Reading the interface of a minibinder for a DUF488 protein

The target is a DUF488 domain-containing protein from Natrialbaceae: MARGTITDASVRAIRHGLADLPADATRIGVLRWPPSRARAVVDETMPELGLPADLLASIRDAAAEMRLQGLCDEGAHNAAWERVGVGEAYRTHLETDADARDALAALDDRVAAGESLVLVCVESTETKRCHRTVLRAALEGVES

The starting minibinder has four helices: MSEIIYFLAEQFVEKYEETGSIEEADKYVESLMKKYGADEDAWDEILDAAQEYFGANFESLYQ

The site is rich in positive charge, with target Arg12, Arg15, Arg37, Arg60 and Arg67 on helices and Lys128 on a loop. Target loops also supply Trp33, Pro35, Leu51 and Val122, while Asp73 and Glu123 add acidic spots. All structures and binding changes here are computed predictions, not experimental observations. Each variant is made from the best design so far, the working design, and compared with it.

Binder Asn57, in a loop, hydrogen-bonds to target Asp73. Does N57D hurt binding? No, it is predicted to help. Asp57 forms a salt bridge with target Lys128, and binder Gln63 gains a hydrogen bond to target Glu123. The charge pair probably outweighs the old neutral contact, and N57D enters the working design.

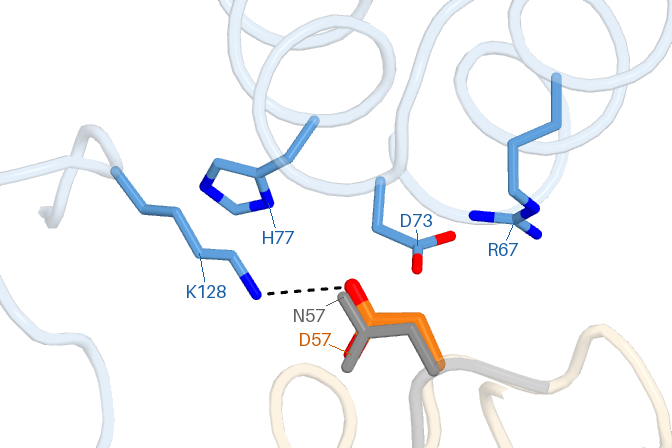
N57D, with the old side chain gray, the new one orange, and target Arg67, Asp73, His77 and Lys128 blue. Only one of the repeated predictions is pictured each time, with dashes for its possible hydrogen bonds; the text goes by what most predictions agree on, which may be fewer bonds.

Binder Glu30 in helix 2 hydrogen-bonds to target Ser36, while binder Phe12 and Lys27 have no steady target partner. Are F12M, K27N and E30D together a gain, loss or wash? A predicted loss. Asn27 only grazes target Trp33, and Asp30 target Ser36. Binder Tyr16 also lets go of target Arg60, and binder Glu40 loses its hydrogen bond to target Ser36. No single swap can be blamed.

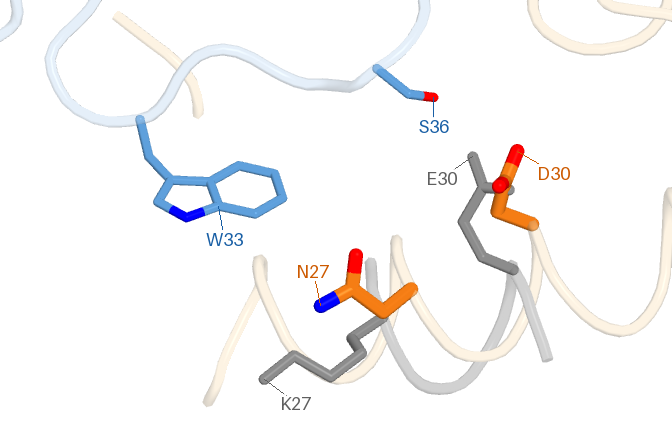
E30D and K27N beside target Trp33 and Ser36.

Binder Asp26 in helix 2 forms a salt bridge with target Arg37. Is D26Q likely to strengthen binding? No, it is predicted to weaken it greatly. The variant cannot be placed reliably on the target, which suggests that this position needs the charge that glutamine lacks.

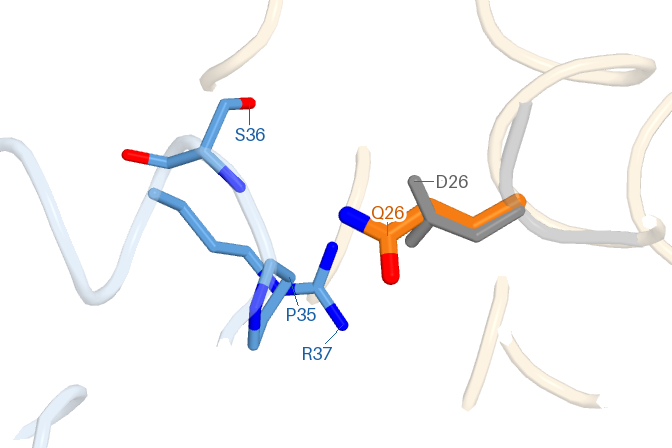
D26Q laid onto the earlier design's pose, near target Pro35, Ser36 and Arg37.

Binder Gln51 in helix 3 rests against target Asp73 and hydrogen-bonds to it; binder Phe7 and Phe12 in helix 1 make no lasting target contact. What do F7D, F12H and Q51K mean for engagement? Weaker engagement is predicted. Lys51 still meets Asp73 but lies near the like charge of target Lys128. Binder Asp26 loses its bridge to target Arg37, and binder Gln63 leaves target Val122. Losing two phenylalanines may unsettle the fold, though this variant cannot separate the causes.

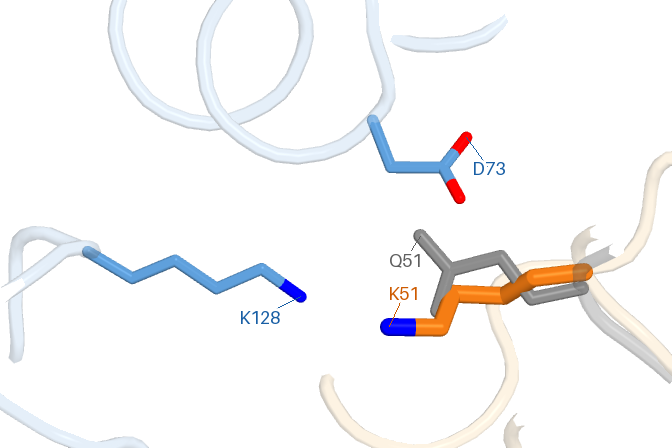
Q51K with target Asp73 and Lys128.

Binder Glu23 in helix 2 lies against target Trp33. Does E23Q give tighter, looser or the same binding? About the same, as modelled. Gln23 keeps the contact, which seems to depend on shape more than charge. The working design stays as it is.

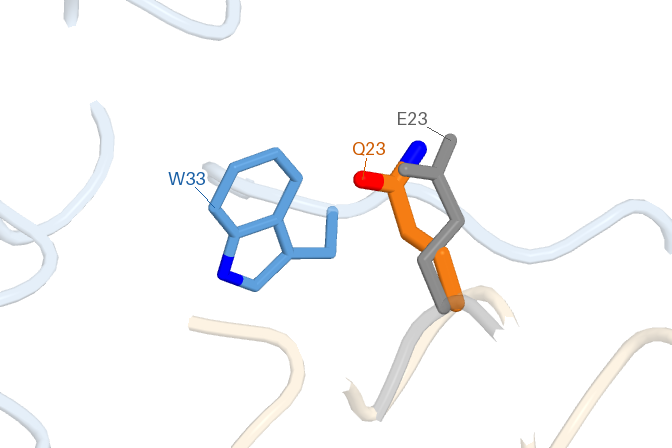
E23Q next to target Trp33.

Binder Tyr36 in helix 2 has no steady contact with the target. Does Y36L raise, lower or preserve binding? It roughly preserves predicted binding. Leu36 finds no partner either, which may be why little changes, although binder Tyr16 stops leaning on target Arg60. The swap is not kept.

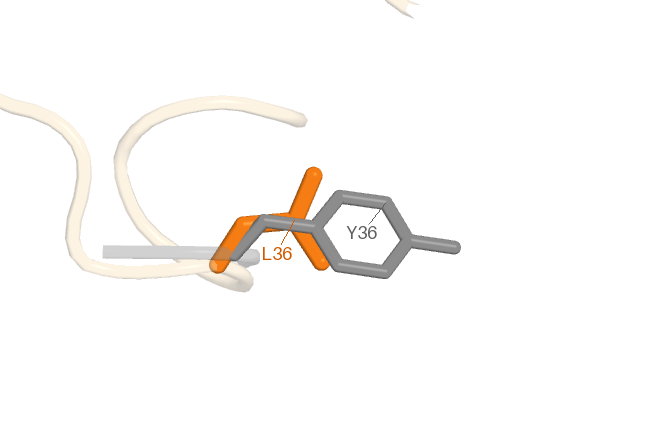
Y36L, with no target residue close enough to draw.

Binder Asp48 in helix 3 pairs with target Arg12 in a salt bridge. Does D48N hurt binding? Yes, predicted binding suffers badly, and no dependable complex emerges. Asparagine is nearly the same size as aspartate, so the missing charge is the likely cause.

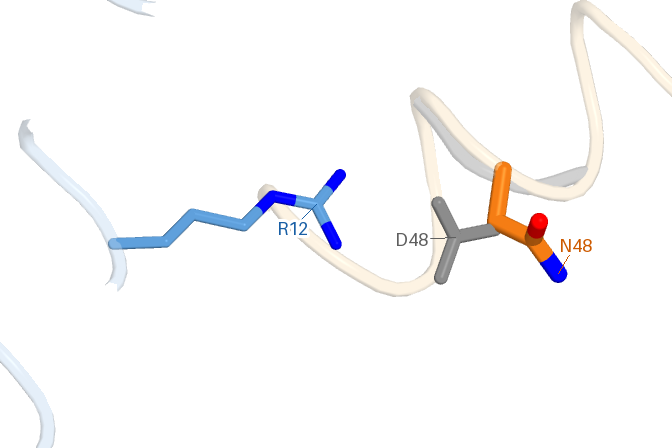
D48N overlaid on the earlier design's pose, with target Arg12.

Binder Glu23 touches target Trp33, whereas binder Glu17 in helix 1 and Phe58 in helix 4 lack steady target contacts. Taken together, are E17Q, E23Q and F58L a gain, loss or wash? A computed gain, and all three are carried forward. Gln23 stays on Trp33, the other two gain no partner, and binder Glu30 loses its hydrogen bond to target Ser36. The contacts do not explain the improvement. Since E23Q alone is neutral, the other swaps or the combination presumably matter.

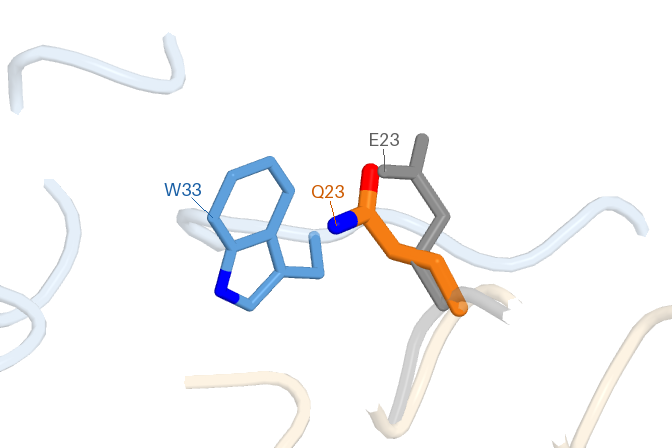
E23Q, one of the three swaps, with target Trp33.

Binder Tyr62 in helix 4 makes backbone-to-backbone hydrogen bonds with target Arg32 and Trp33, nestles against target Trp33 and Pro35, and hydrogen-bonds to target Arg37. Is Y62Q likely to strengthen binding? No, far weaker binding is expected, with no trustworthy placement. Glutamine has the same backbone groups, so the ring probably supplies packing that holds this segment in position.

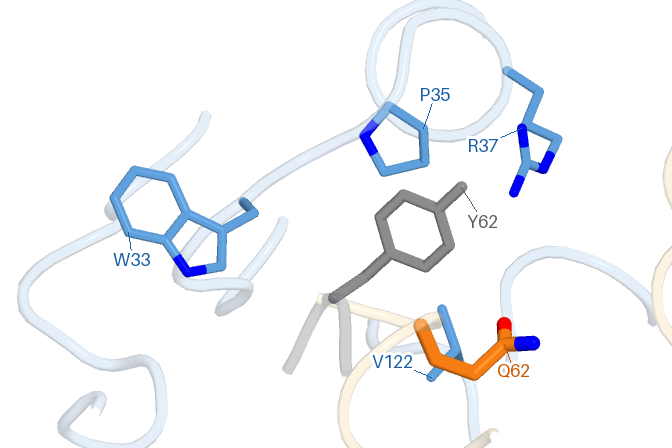
Y62Q on the earlier design's pose, among target Trp33, Pro35, Arg37 and Val122.

Binder Asp44 in helix 3 forms salt bridges with target Arg12 and Arg15 and a hydrogen bond with target His16. How does D44W affect engagement? Much weaker engagement is predicted. Trp44 presses against target Val11, Arg12, Arg15 and Arg37, while binder Gln63 loses target Val122. Added surface apparently cannot replace a charged network.

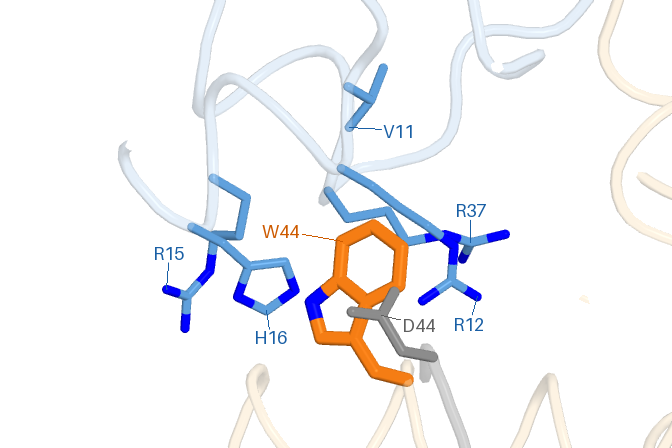
D44W among target Val11, Arg12, Arg15, His16 and Arg37.

Binder Tyr53 in helix 3 has no regular target partner. What is the verdict on Y53V: tighter, looser or the same? Looser, by prediction. Val53 has no partner either, but binder Gln51 parts from target Asp73, and binder Tyr16 loses its hydrogen bond to target Arg60. A small, branched side chain may support this helix less well.

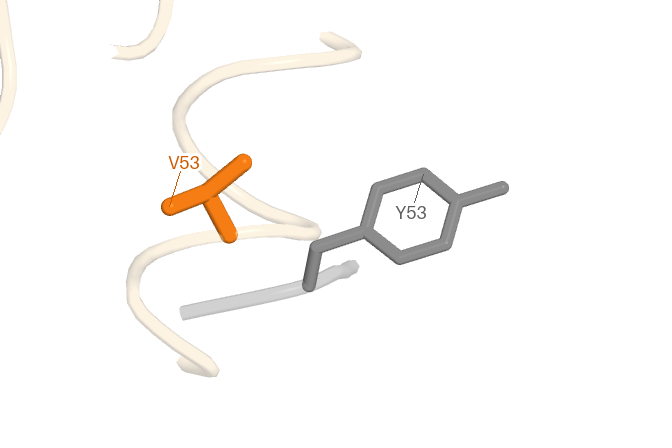
Y53V, with no target residue within drawing range.

Binder Gln51 still hydrogen-bonds to target Asp73. Does Q51K alone raise, lower or preserve binding? It roughly preserves computed binding and is not adopted. Lys51 touches Asp73 without the hydrogen bond and sits near target Lys128. Meanwhile, binder Glu30 regains target Ser36, and binder Tyr62 settles against target Arg37. The earlier loss with F7D and F12H therefore probably involves those swaps.

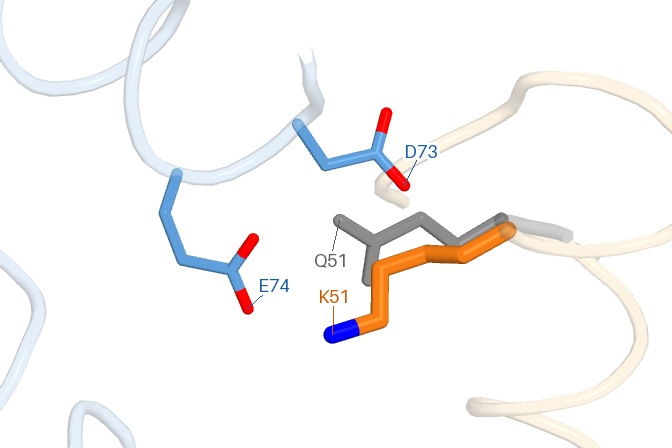
Q51K near target Asp73 and Glu74.

Binder Ala56, in a loop, makes no steady target contact. Does A56E hurt binding? No, it is expected to help, and it joins the working design. Glu56 forms a salt bridge with target Arg60, which gains a backbone hydrogen bond with binder Asp57 and loses its hydrogen bond with binder Tyr16. The longer, acidic side chain likely benefits from a charge that alanine cannot use.

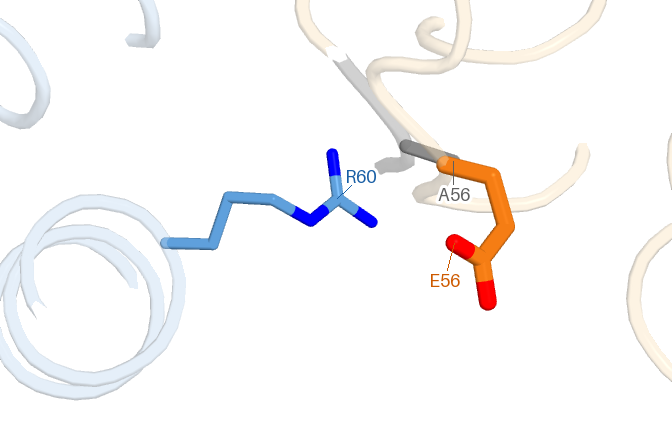
A56E beside target Arg60.

Binder Asp26 and Asp48 bridge to target Arg37 and Arg12 respectively, and binder Leu47 in helix 3 brushes both arginines. Are D26R, L47S and D48K a gain, loss or wash? A large predicted loss, with no reliable bound arrangement. Repulsion from the arginines is a plausible cause, though the three effects are entangled.

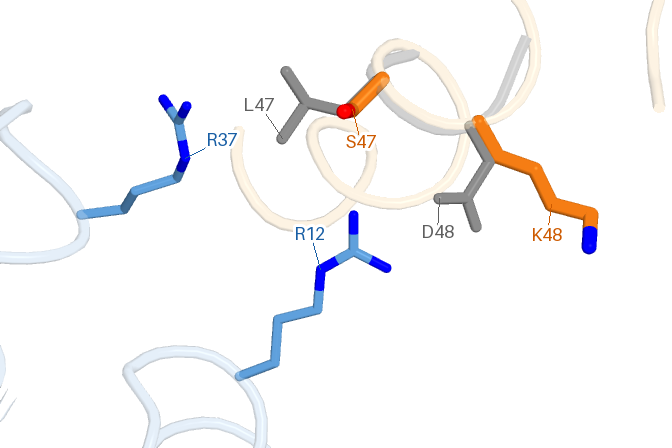
D48K and L47S laid onto the earlier design's pose, with target Arg12 and Arg37.

Binder Asp26 pairs with target Arg37 and binder Gln51 with target Asp73, while binder Asp39, in a loop, lacks a steady partner. Are D26R, D39S and Q51K likely to strengthen binding? No, modelled binding is far weaker, and the placement is again uncertain. Given the results for D26Q and Q51K alone, D26R is the main suspect, but it is not isolated.

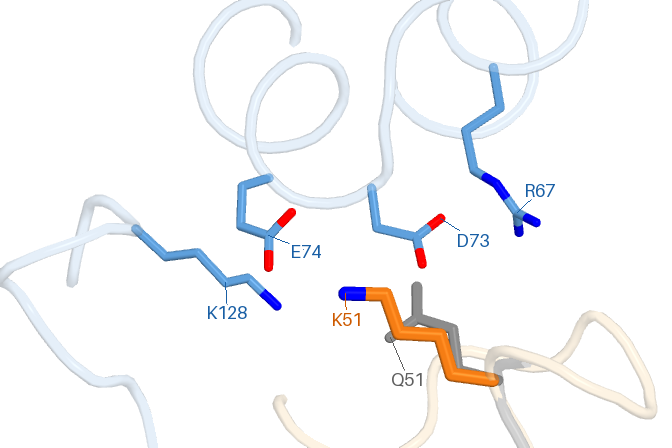
Q51K on the earlier design's pose, with target Arg67, Asp73, Glu74 and Lys128.

The binder's terminal Gln63 hydrogen-bonds backbone to backbone with target Arg32 and Leu51, and touches target Leu51, Cys121, Val122, Glu123 and His131. What does Q63S do to engagement? Stronger engagement is predicted, and the swap is kept. Ser63 retains the backbone bonds but rests only on Leu51. Binder Ser60 gains a hydrogen bond to target Glu123, and binder Tyr16 leans on target Arg60, which loses its backbone bond with binder Asp57. A smaller side chain may let the chain end seat more comfortably.

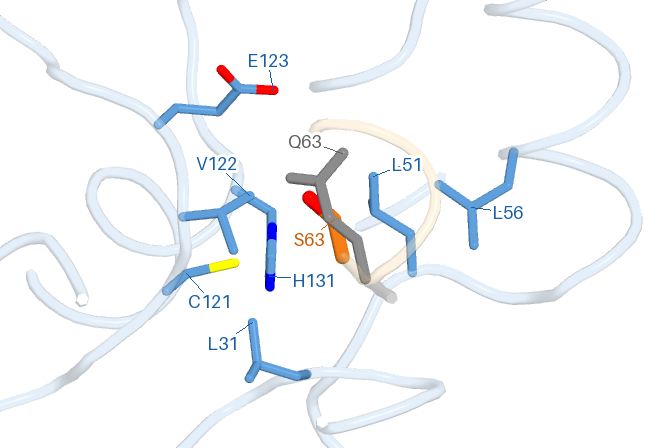
Q63S among target Leu31, Leu51, Leu56, Cys121, Val122, Glu123 and His131.

Binder Glu30 now only skims target Ser36. Is binding tighter, looser or the same with E30Y? Much looser, as computed. Tyr30 lies against Ser36, and binder Asp26 gains contacts with target Pro35 and Ser36. However, binder Gln51 stops resting on target Asp73, and binder Gly55 loses a backbone hydrogen bond to target Arg67. The bulky ring may tilt the binder away from that side of the site.

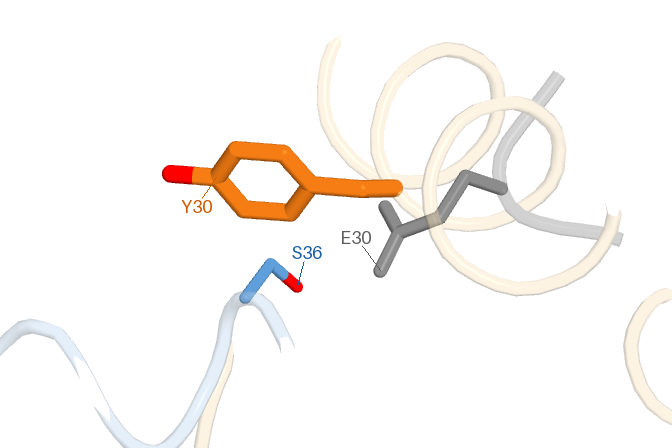
E30Y next to target Ser36.

Binder Trp43 in helix 3 lies against target Arg37. Does W43E raise, lower or preserve binding? It sharply lowers predicted binding. Glu43 touches Arg37 but forms no salt bridge. Binder Glu30 recovers its bond to target Ser36, yet binder Tyr16, Asp41 and Gln51 lose contacts with target Arg60, Arg15 and Asp73 respectively. The broad ring probably braces the interface in a way that an acid cannot.

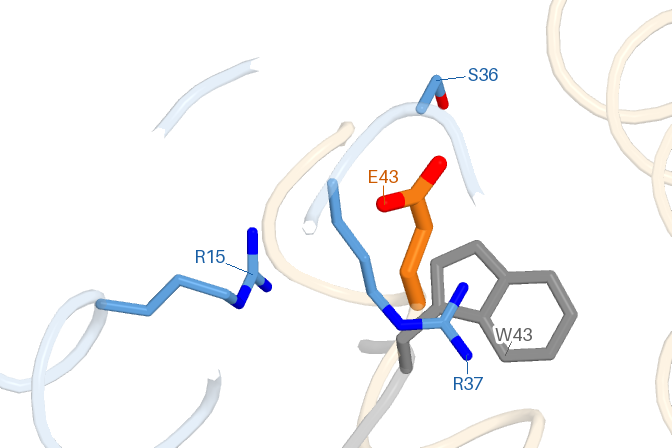
W43E with target Arg15, Ser36 and Arg37.

Binder Asp41 in helix 3 has a salt bridge to target Arg15. Does D41Q hurt binding? No, the prediction is essentially neutral, and the swap is left out. Gln41 merely brushes target Arg15 and His16, while binder Glu30 hydrogen-bonds to target Ser36. This bridge seems dispensable, or its loss is offset.

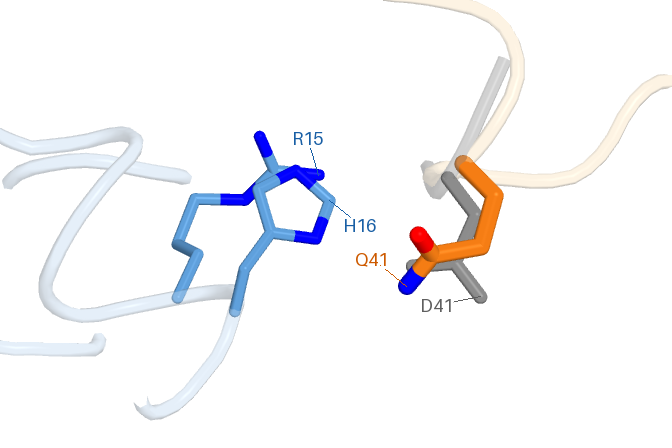
D41Q near target Arg15 and His16.

The best design overall carries E17Q, E23Q, A56E, N57D, F58L and Q63S. Its interface is confidently modelled, and it is predicted to bind far better than the start.

Its sequence is: MSEIIYFLAEQFVEKYQETGSIQEADKYVESLMKKYGADEDAWDEILDAAQEYFGEDLESLYS

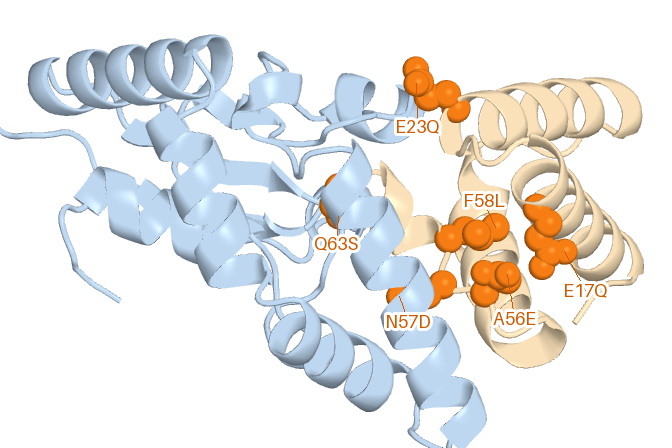
The final complex, with the target pale blue, the binder pale orange, and side chains that differ from the start as orange spheres.

The predictions favor a binder that meets this target's positive charges with well-placed acids. Binder Asp26 should face target Arg37, and binder Asp44 and Asp48 target Arg12. In the binder's loop, Glu56 and Asp57 add bridges to target Arg60 and Lys128. Binder Glu59 also pairs with target Arg12 but is untested. The predictions further favor aromatic rings at binder positions 43 and 62, and a small serine at 63 that keeps the backbone bonds to target Arg32 and Leu51.

Binder positions 23 and 41 tolerate glutamine, 36 leucine, and 51 lysine. The changes to avoid are removing or reversing the charge at binder positions 26, 44 and 48, putting a bulky ring at 30, and giving up Trp43, Tyr62 or even Tyr53, which appears to matter without steadily touching the target.